The target is UPF0235 protein C0583_02285 from the Parcubacteria group, possibly a single domain of it.

Target sequence: MMSICQDQAEMFLMLFFFEKKMIEEIKKELKNKGEIYLKIKAVPNASKTEFKDRMADGTYKISVGAVPEKGKANTELIKYLVKEFGLDKKNIKLISGASSRLKLFKIVKNKNF

Starting antibody Fv, numbered sequentially along each chain: VH: QVQLLESGAVLARPGTSVKISCKASGFTITNSELHWVKQRPGQGLEWIGGNYLGHGVVMYDPKFQGRVTITADTSTSTVFMELSSLRSEDTAVYYCAREQDSQFAYWGQGTLVTVSS VL: DIQMTQSPSSLSASVGDRVTITCKASQDVGFYLSWYQQKPEKAPKSLIYYTDDLKDGVPSRFSGSGSGTDYTLTISSLQPEDFATYYCLQYISPRGTFGGGTKVEIK

This is the structural model for those sequences.
């Protein structure tokens, strides 16, 4: 049985809101512009896929819940982005970085590549 | 379609407790935030607390801390709010609401709690 | 704790009028500001989220704007069904705060 005081509850929730806010900023930008480019630094071999940080140059650091073999990190990352942003695979394109941890994706709302 | 169906109106005596239910349909509550909002007659909306089921955390406004308990039963898709040591100022409509996109996107119909001697 | 000051507390207007309602936050709330409409004896209804995004089914006469600490709801041409009380909500952090409400009445 876990008893959480309200200061602990707020601290836990602020950590999760950090990730939530990054995702909501991207969603808002995509809706406003109809298309966006995401610079991603992928960190594979994690326990789960999630946004971790936004770097000073605007690159999003994402841990990837996949082993680094045979393009599994790219597949997991695309699956995650599709799910997280309510997209279809046709809305997202890996522009560069297929063999690199630094990747560039183009995302378009209501269009096909 | 998302729906939140609250339990019926309650007439209660001061010093007793009331437990209100909010049954959810059209979405999976296990990764949701479900919040409770108070509205006294003729007054504005006041946040009571929220169940952040995706994180296993419940948070309360300090004004209600110690008198409110928010729980959930995921097997029945139902969230509960229990308010104890009822006072006359607890007479209000109590809404449950589902958060989506940092807003309260869906609301229950409200449960009137009347506290009278 | 983030305080939301909503103004005016009430206003009188005629069908066809342009109505503006403001919310001022005690600190920067980003775009995490939403607006709700409530009619007597009814639950609140979501109108606008993320400052200026209309919820599906909300008429285009409703619009939102603002940034930082100052936010506005505008009804470009008031209709008979728009007489209601309006609330803002900030949700930049786990503990959301409602404005005090603005009652829009028939002149």
């Amino acid at each position: 049985m876990m008893s959480i005081c309200q200061d602990q509850a707020e601290m836990f929730l602020m950590l999760f809101f950090f990730e939530k806010k990054m995702i909501e900023e991207i969603k808002k930008e995509l809706k406003n512009k109809g298309e966006i480019y995401l610079k991603i630094k992928a960190v594979p071999n994690a326990s789960k896929t999630e946004f971790k940080d936004r770097m000073a140059d605007g690159t999003y650091k994402i841990s990837v819940g996949a082993v680094p073999e045979k393009g599994k990190a790219n597949t997991e990352l695309i699956k995650y982005l599709v799910k997280e942003f309510g997209l279809d695979k046709k809305n997202i394109k890996l522009i560069s970085g297929a063999s690199s941890r630094l990747k560039l994706f183009k995302i378009v709302k209501n269009k096909n590549f | 379609q998302v729906q939140l169906l609250e339990s019926g109106a309650v007439l209660a005596r001061p010093g007793t407790s009331v437990k209100i239910s909010c049954k959810a349909s059209g979405f999976t509550i296990t990764n949701s935030e479900l919040h409770w909002v108070k509205q006294r007659p003729g007054q504005g909306l006041e946040w009571i607390g929220g169940n952040y089921l995706g994180h296993g955390v419940v948070m309360y406004d300090p004004k209600f801390q110690g008198r409110v308990t928010i729980t959930a039963d995921t097997s029945t898709s139902t969230v509960f709010m229990e308010l104890s040591s009822l006072r006359s100022e607890d007479t209000a409509v109590y809404y449950c609401a589902r958060e989506q996109d940092s807003q309260f996107a869906y609301w229950g119909q409200g449960t009137l709690v009347t506290v009278s001697s | 704790d983030i305080q939301m000051t909503q103004s005016p507390s009430s206003l009188s207007a005629s069908v066809g009028d342009r109505v503006t309602i403001t919310c001022k936050a005690s600190q920067d709330v980003g775009f995490y500001l939403s607006w709700y409409q409530q009619k007597p004896e009814k639950a609140p209804k979501s109108l606008i989220y993320y400052t200026d995004d209309l919820k599906d089914g909300v008429p285009s006469r409703f619009s939102g704007s603002g940034s930082g600490t100052d936010y506005t709801l505008t009804i470009s041409s008031l209709q008979p069904e728009d007489f209601a009380t309006y609330y803002c909500l900030q949700y930049i952090s786990p503990r959301g705060t409602f404005g005090g409400g603005t009652k829009v009445e028939i002149k």

All structures and binding changes described here are computational predictions, not laboratory measurements.

## Design 1

Heavy E99P + light D52E is predicted to impair binding severely. In the starting template, heavy E99 forms a salt bridge with target K20, and light D52 forms one with target K28. Proline removes the first charge and constrains the CDR-H3 backbone, while glutamate keeps the second but lengthens its reach. The mutant cannot be placed reliably on the target, so its contacts cannot tell us which change matters more.

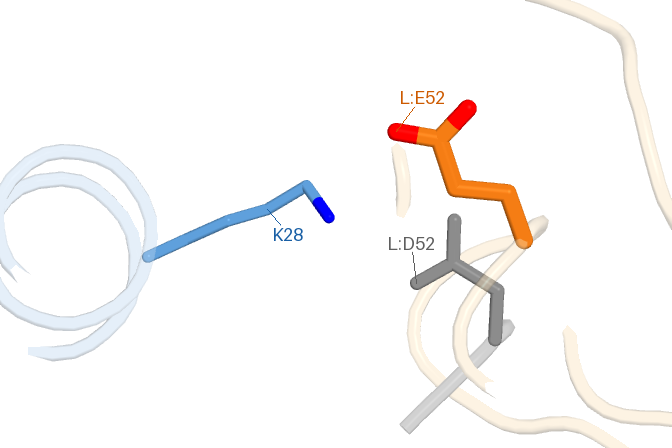
Light D52E is shown near target K28, with the old side chain gray, the new one orange and the target blue. These views use one predicted model apiece and draw its polar contacts as dashes; only those that persist from model to model count as bonds in the text.

## Design 2

With heavy S102I + light Y50Q, computed binding goes down sharply. Both original residues hydrogen-bond to target E24, and the light Y50 ring also lies against target E24 and K28. Isoleucine has no hydroxyl, and glutamine has no ring. These are plausible costs, although no dependable model of the complex emerges.

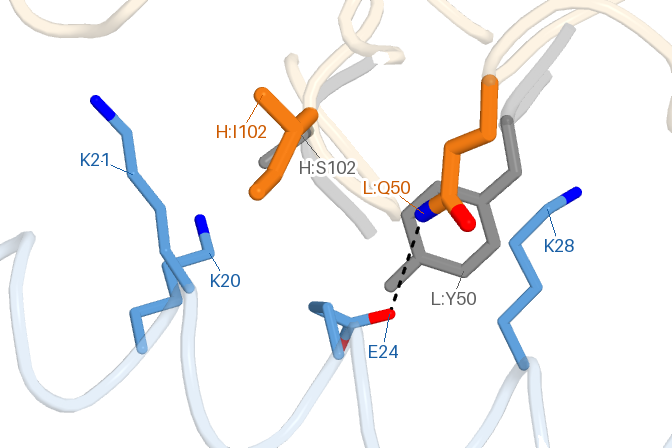
Light Y50Q and heavy S102I are shown with target K20, K21, E24 and K28.

## Design 3

Heavy Y52F + heavy D101Y is predicted to be very harmful. Heavy Y52 rests against target L13 and F17, and heavy D101 pairs with target K27. Phenylalanine preserves the ring, so exchanging a charged aspartate for bulky tyrosine looks the more disruptive step. With the binding mode unresolved, that remains an inference.

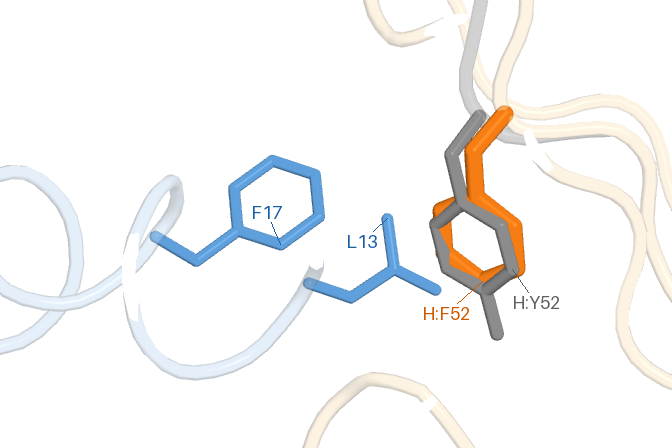
Heavy Y52F is shown beside target L13 and F17.

## Design 4

Heavy H55K + light Y32F is predicted to improve binding. Heavy H55 touches target L13 and F16, whereas the lysine lies against F12 and F16, probably through its hydrocarbon stem. Light F32 gives up the tyrosine's hydrogen bond to the target K21 backbone but stays against K21 and E24.

Elsewhere, heavy M59 gains contact with target A9, while heavy S102 and light Y50 each lose a hydrogen bond to target E24. Better nonpolar packing may outweigh the lost bonds, but neither mutation can be credited alone. Both are carried forward as the new template.

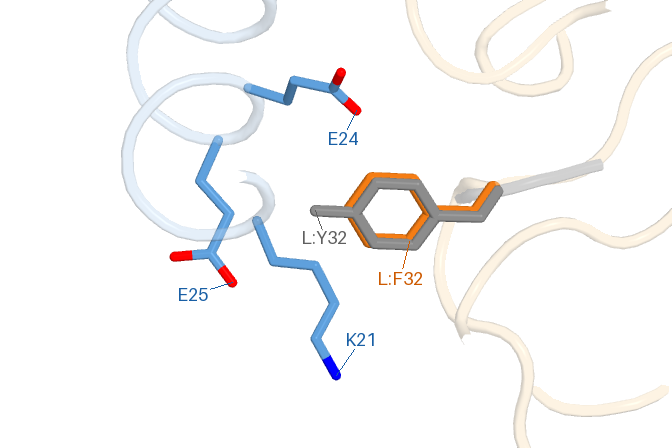
Light Y32F is shown with target K21, E24 and E25.

## Design 5

Light D52S + light S93A is predicted to weaken binding greatly. At light 52, the salt bridge to target K28 becomes a hydrogen bond from a neutral serine. Light S93 only grazes target M14 and F17, while alanine settles against F17 and K20. Heavy V58 and Y60 also lose their backbone bonds to target Q6. The added packing apparently cannot repay the lost polar interactions.

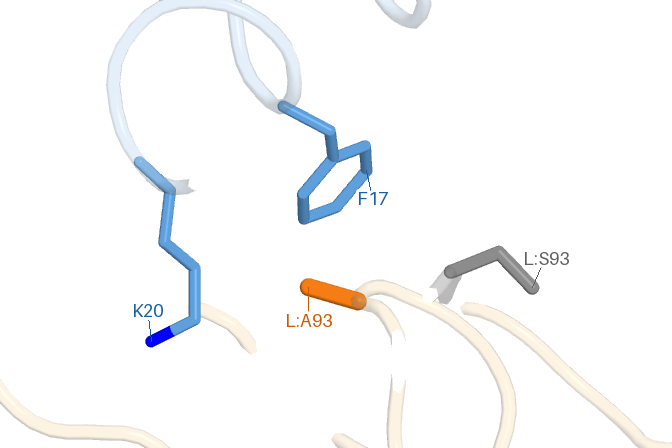
Light S93A is shown near target F17 and K20, with the old binder laid onto the new pose.

## Design 6

Computed binding goes down with heavy V58L + light D53W. Heavy 58 bonds to target Q6 through its backbone, and leucine preserves that bond. In CDR-L2, tryptophan lies against target K28 and K31 but cannot reproduce the salt bridge from light D53 to K28. Light Y50 also loses its packing against that lysine. This basic patch seems to prefer a complementary charge to a large ring.

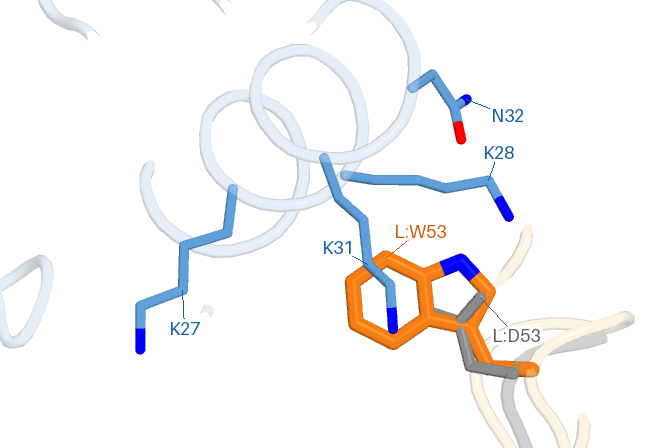
Light D53W is shown with target K27, K28, K31 and N32.

## Design 7

Light F31Y + light Y50G is predicted to be harmful. Light F31 spans target E24, E25 and K28, but tyrosine reaches only K28. Glycine at light 50 keeps the backbone bond to target K28 while giving up the ring's contacts with E24 and K28. A new salt bridge from light D53 to target K31 does not appear to compensate for the thinner packing.

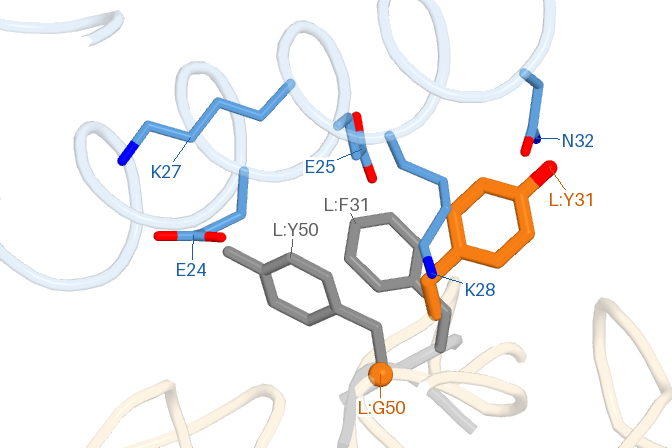
Light F31Y and light Y50G are shown with target E24, E25, K27, K28 and N32.

## Design 8

For heavy E99Q + light D53W, the prediction is a large loss of binding. Glutamine removes an unfavorable approach to target E24, but it also sacrifices the salt bridge to K20, which it hardly reaches. The tryptophan again displaces a salt bridge to target K28, this time adding a hydrogen bond to N32. The drop exceeds that of design 6, which shares light D53W, suggesting that the charge on heavy E99 is valuable.

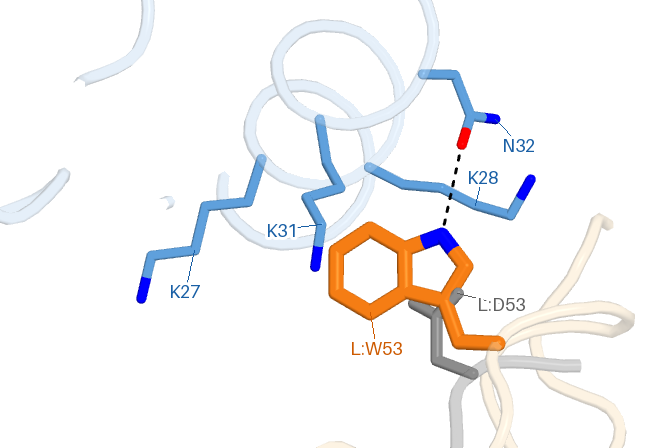
Light D53W is shown among target K27, K28, K31 and N32.

## Design 9

Light S93R + light R95K is predicted to impair binding. Unlike the small serine, arginine at light 93 lies against target F17 and K20 and forms a salt bridge with E24, but it brings positive charge close to K20. Lysine at light 95 loses the original arginine's faint contact with target E10. Hydrogen bonds to target E24 return elsewhere, while those to Q6 disappear. A new salt bridge must be weighed against what changes around it.

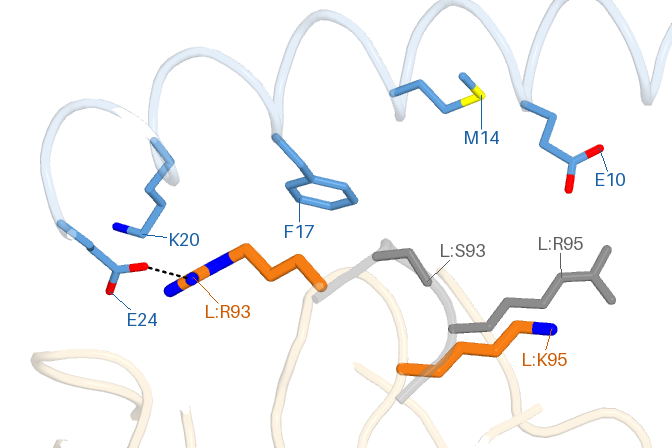
Light S93R and light R95K are shown with target E10, M14, F17, K20 and E24.

## Design 10

Computed binding falls steeply with light F31H + light F32G. Histidine retains contact with target E25 and K28 but not E24. Glycine removes the ring that covers target K21 and E24, leaving only a marginal touch on E24. Charged side chains have hydrocarbon stems that offer a packing surface, and uncovering them probably contributes to the loss.

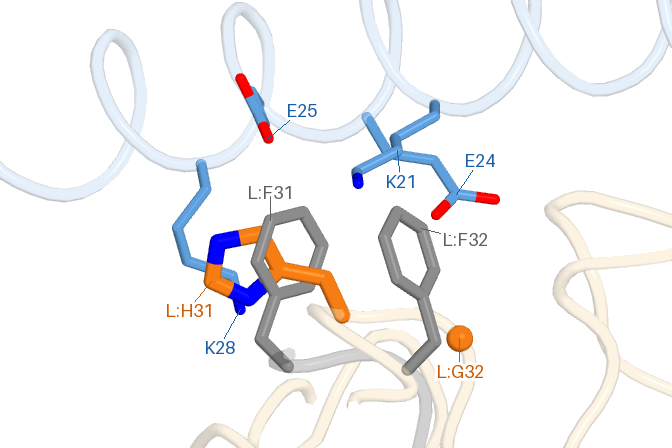
Light F31H and light F32G are shown with target K21, E24, E25 and K28.

## Design 11

Heavy K55R + light Y50V is predicted to weaken binding. Arginine stays against target F16 and exchanges F12 for L13. Valine retains packing and a backbone bond at target K28 but no longer reaches E24. As in design 7, a smaller residue at light 50 accompanies a poorer result, although the partner mutation may share responsibility.

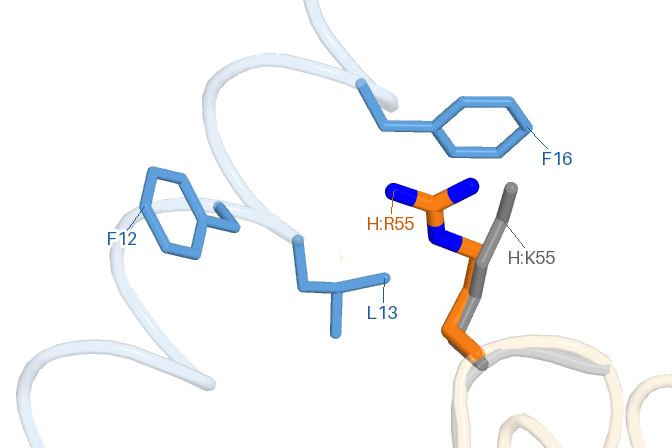
Heavy K55R is shown near target F12, L13 and F16, with the old binder laid onto the new pose.

## Design 12

Heavy V57N + heavy D101L is predicted to be harmful. In the template, heavy V57 sits against nonpolar target A9, F12 and L13, and heavy D101 pairs with target K27. The mutant docks differently, with asparagine bonding to target S96 and leucine meeting G34 and E35. Putting a polar group at a hydrophobic contact and a hydrophobic group at a charged one may disfavor the original arrangement.

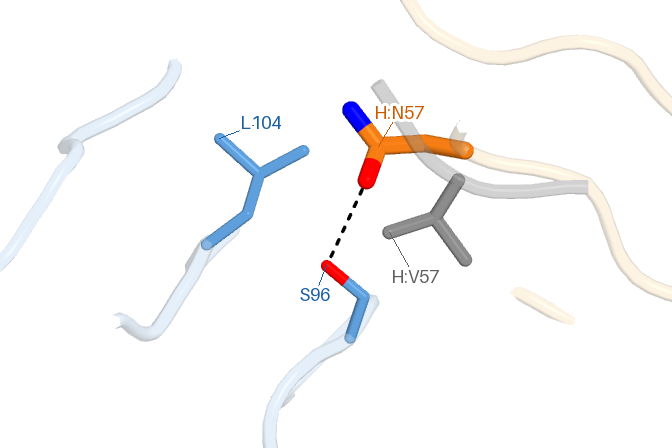
Heavy V57N is shown near target S96 and L104, with the old binder laid onto the new pose.

## Design 13

Light D53Y + light I92Y is predicted to impair binding strongly. Tyrosine at light 53 contacts target K28 and K31 and bonds to N32, at the expense of the K28 salt bridge. Tyrosine at light 92, like the isoleucine, merely brushes target F17 and K21, now also F18. The result again suggests that an aromatic ring is a poor substitute for the charge of light D53.

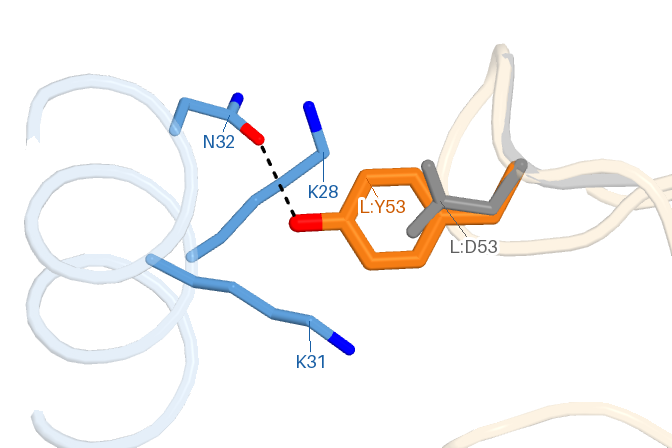
Light D53Y is shown near target K28, K31 and N32, with the old binder laid onto the new pose.

## Design 14

Heavy D101G + light P94N sends computed binding far down. Glycine removes the salt bridge to target K27, while asparagine replaces a proline nestled against target L13, M14 and F17. Both changes could also loosen their loops. The mutant's position is too uncertain to reveal new contacts.

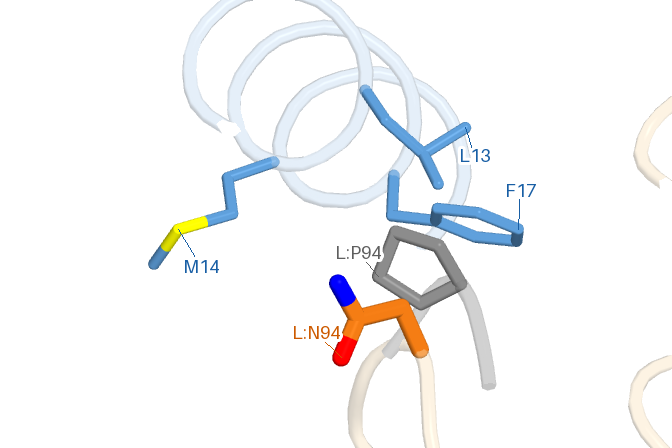
Light P94N is shown with target L13, M14 and F17.

## Design 15

Light S93T + light P94D is predicted to be highly harmful. Threonine is a modest change at a position with little target contact, whereas aspartate introduces charge where proline meets a hydrophobic patch. The latter is the likelier cause, though no trustworthy complex is obtained.

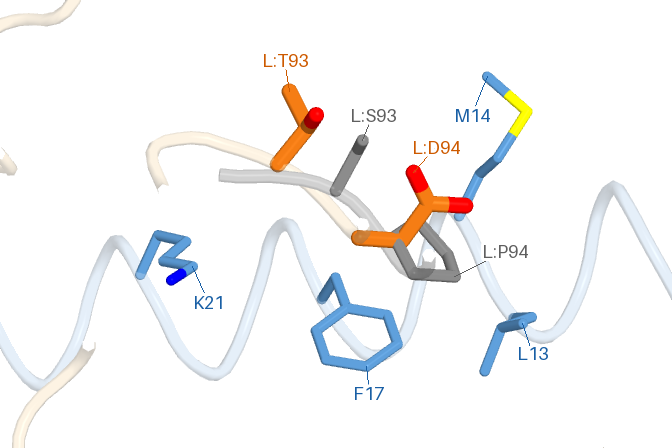
Light P94D and light S93T are shown with target L13, M14, F17 and K21.

## Design 16

A large drop in computed binding follows heavy M59I + light P94E. Flexible heavy M59 lies along target A9, E10 and L13, and branched isoleucine may fit less well. Again the mutant has no well-defined placement. Designs 14 to 16 all put a polar or charged residue at light 94, which points to the value of its nonpolar, rigid proline.

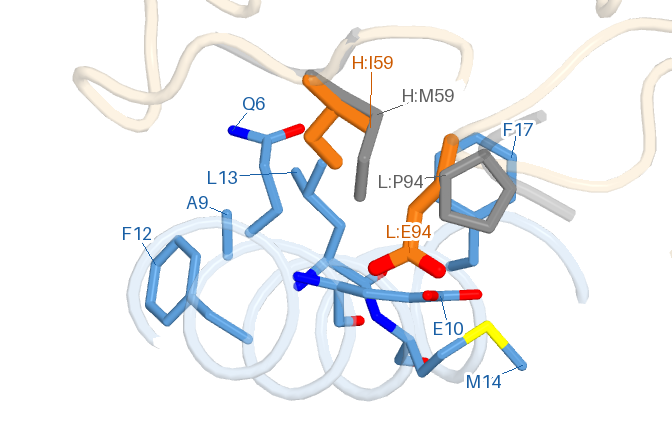
Light P94E and heavy M59I are shown near target Q6, A9, E10, F12, L13, M14 and F17, with the variant laid onto the earlier design's pose.

## Design 17

Heavy G54E + light F31I is predicted to strengthen binding. Neither residue at heavy 54 makes a lasting target contact. Isoleucine at light 31 keeps target E25 and K28 but releases E24. Light F32 now reaches target E25, light Y50 regains its hydrogen bond to E24, and heavy K55 adds L13. Meanwhile, heavy V57, M59 and Y60 lose contacts with target F12, A9 and Q6, respectively.

The smaller hydrophobic residue may let its neighbors settle better, but the contacts do not clearly explain the gain, and an indirect effect of heavy G54E is possible. Both mutations are kept.

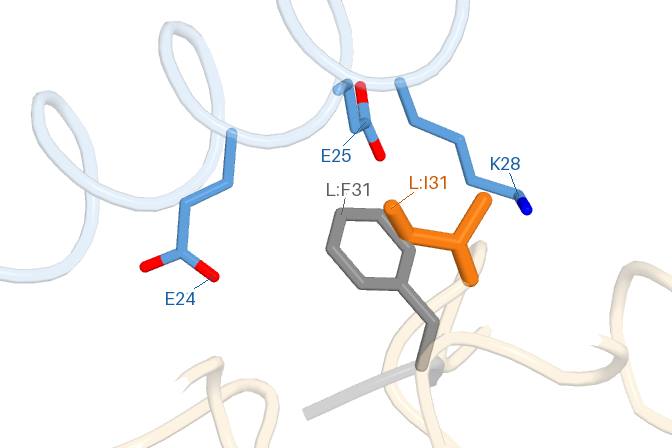
Light F31I is shown with target E24, E25 and K28.

## What this target wants

The best design is design 17, which carries heavy G54E + heavy H55K + light F31I + light Y32F. It is predicted to bind far better than the starting antibody, with moderate confidence in the modelled interface.

Final sequence: VH: QVQLLESGAVLARPGTSVKISCKASGFTITNSELHWVKQRPGQGLEWIGGNYLEKGVVMYDPKFQGRVTITADTSTSTVFMELSSLRSEDTAVYYCAREQDSQFAYWGQGTLVTVSS VL: DIQMTQSPSSLSASVGDRVTITCKASQDVGIFLSWYQQKPEKAPKSLIYYTDDLKDGVPSRFSGSGSGTDYTLTISSLQPEDFATYYCLQYISPRGTFGGGTKVEIK

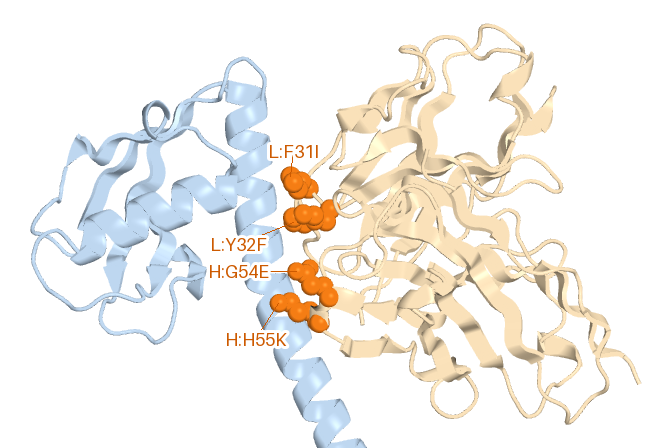
The final complex is shown with the target pale blue, the binder pale orange and the side chains that differ from the start as orange spheres.

The predictions favor nonpolar coverage of the target's helical patch at A9, L13, M14, F16 and F17. Heavy Y52, V57 and M59, the stem of heavy K55, and light Y91 and P94 provide it. Nearby, the heavy V58 backbone bonds to target Q6, and light R95 pairs with target E10.

They also favor acidic partners for the target's lysines: heavy E33 and E99 for K20, and light D52 and D53 for K28, with D53 also reaching K31. Around target K21, E24, E25 and K28, they favor hydrophobic packing from light I31 and F32 and the ring of light Y50, supported by hydrogen bonds to target E24 from light Y50 and heavy S102.

Because mutations come in pairs, individual preferences remain inferences. The changes to avoid, on these predictions, are removing the charge at heavy 99 or 101 or light 52 or 53, shrinking the rings at light 32 and 50, and placing polar residues at heavy 57 or light 94.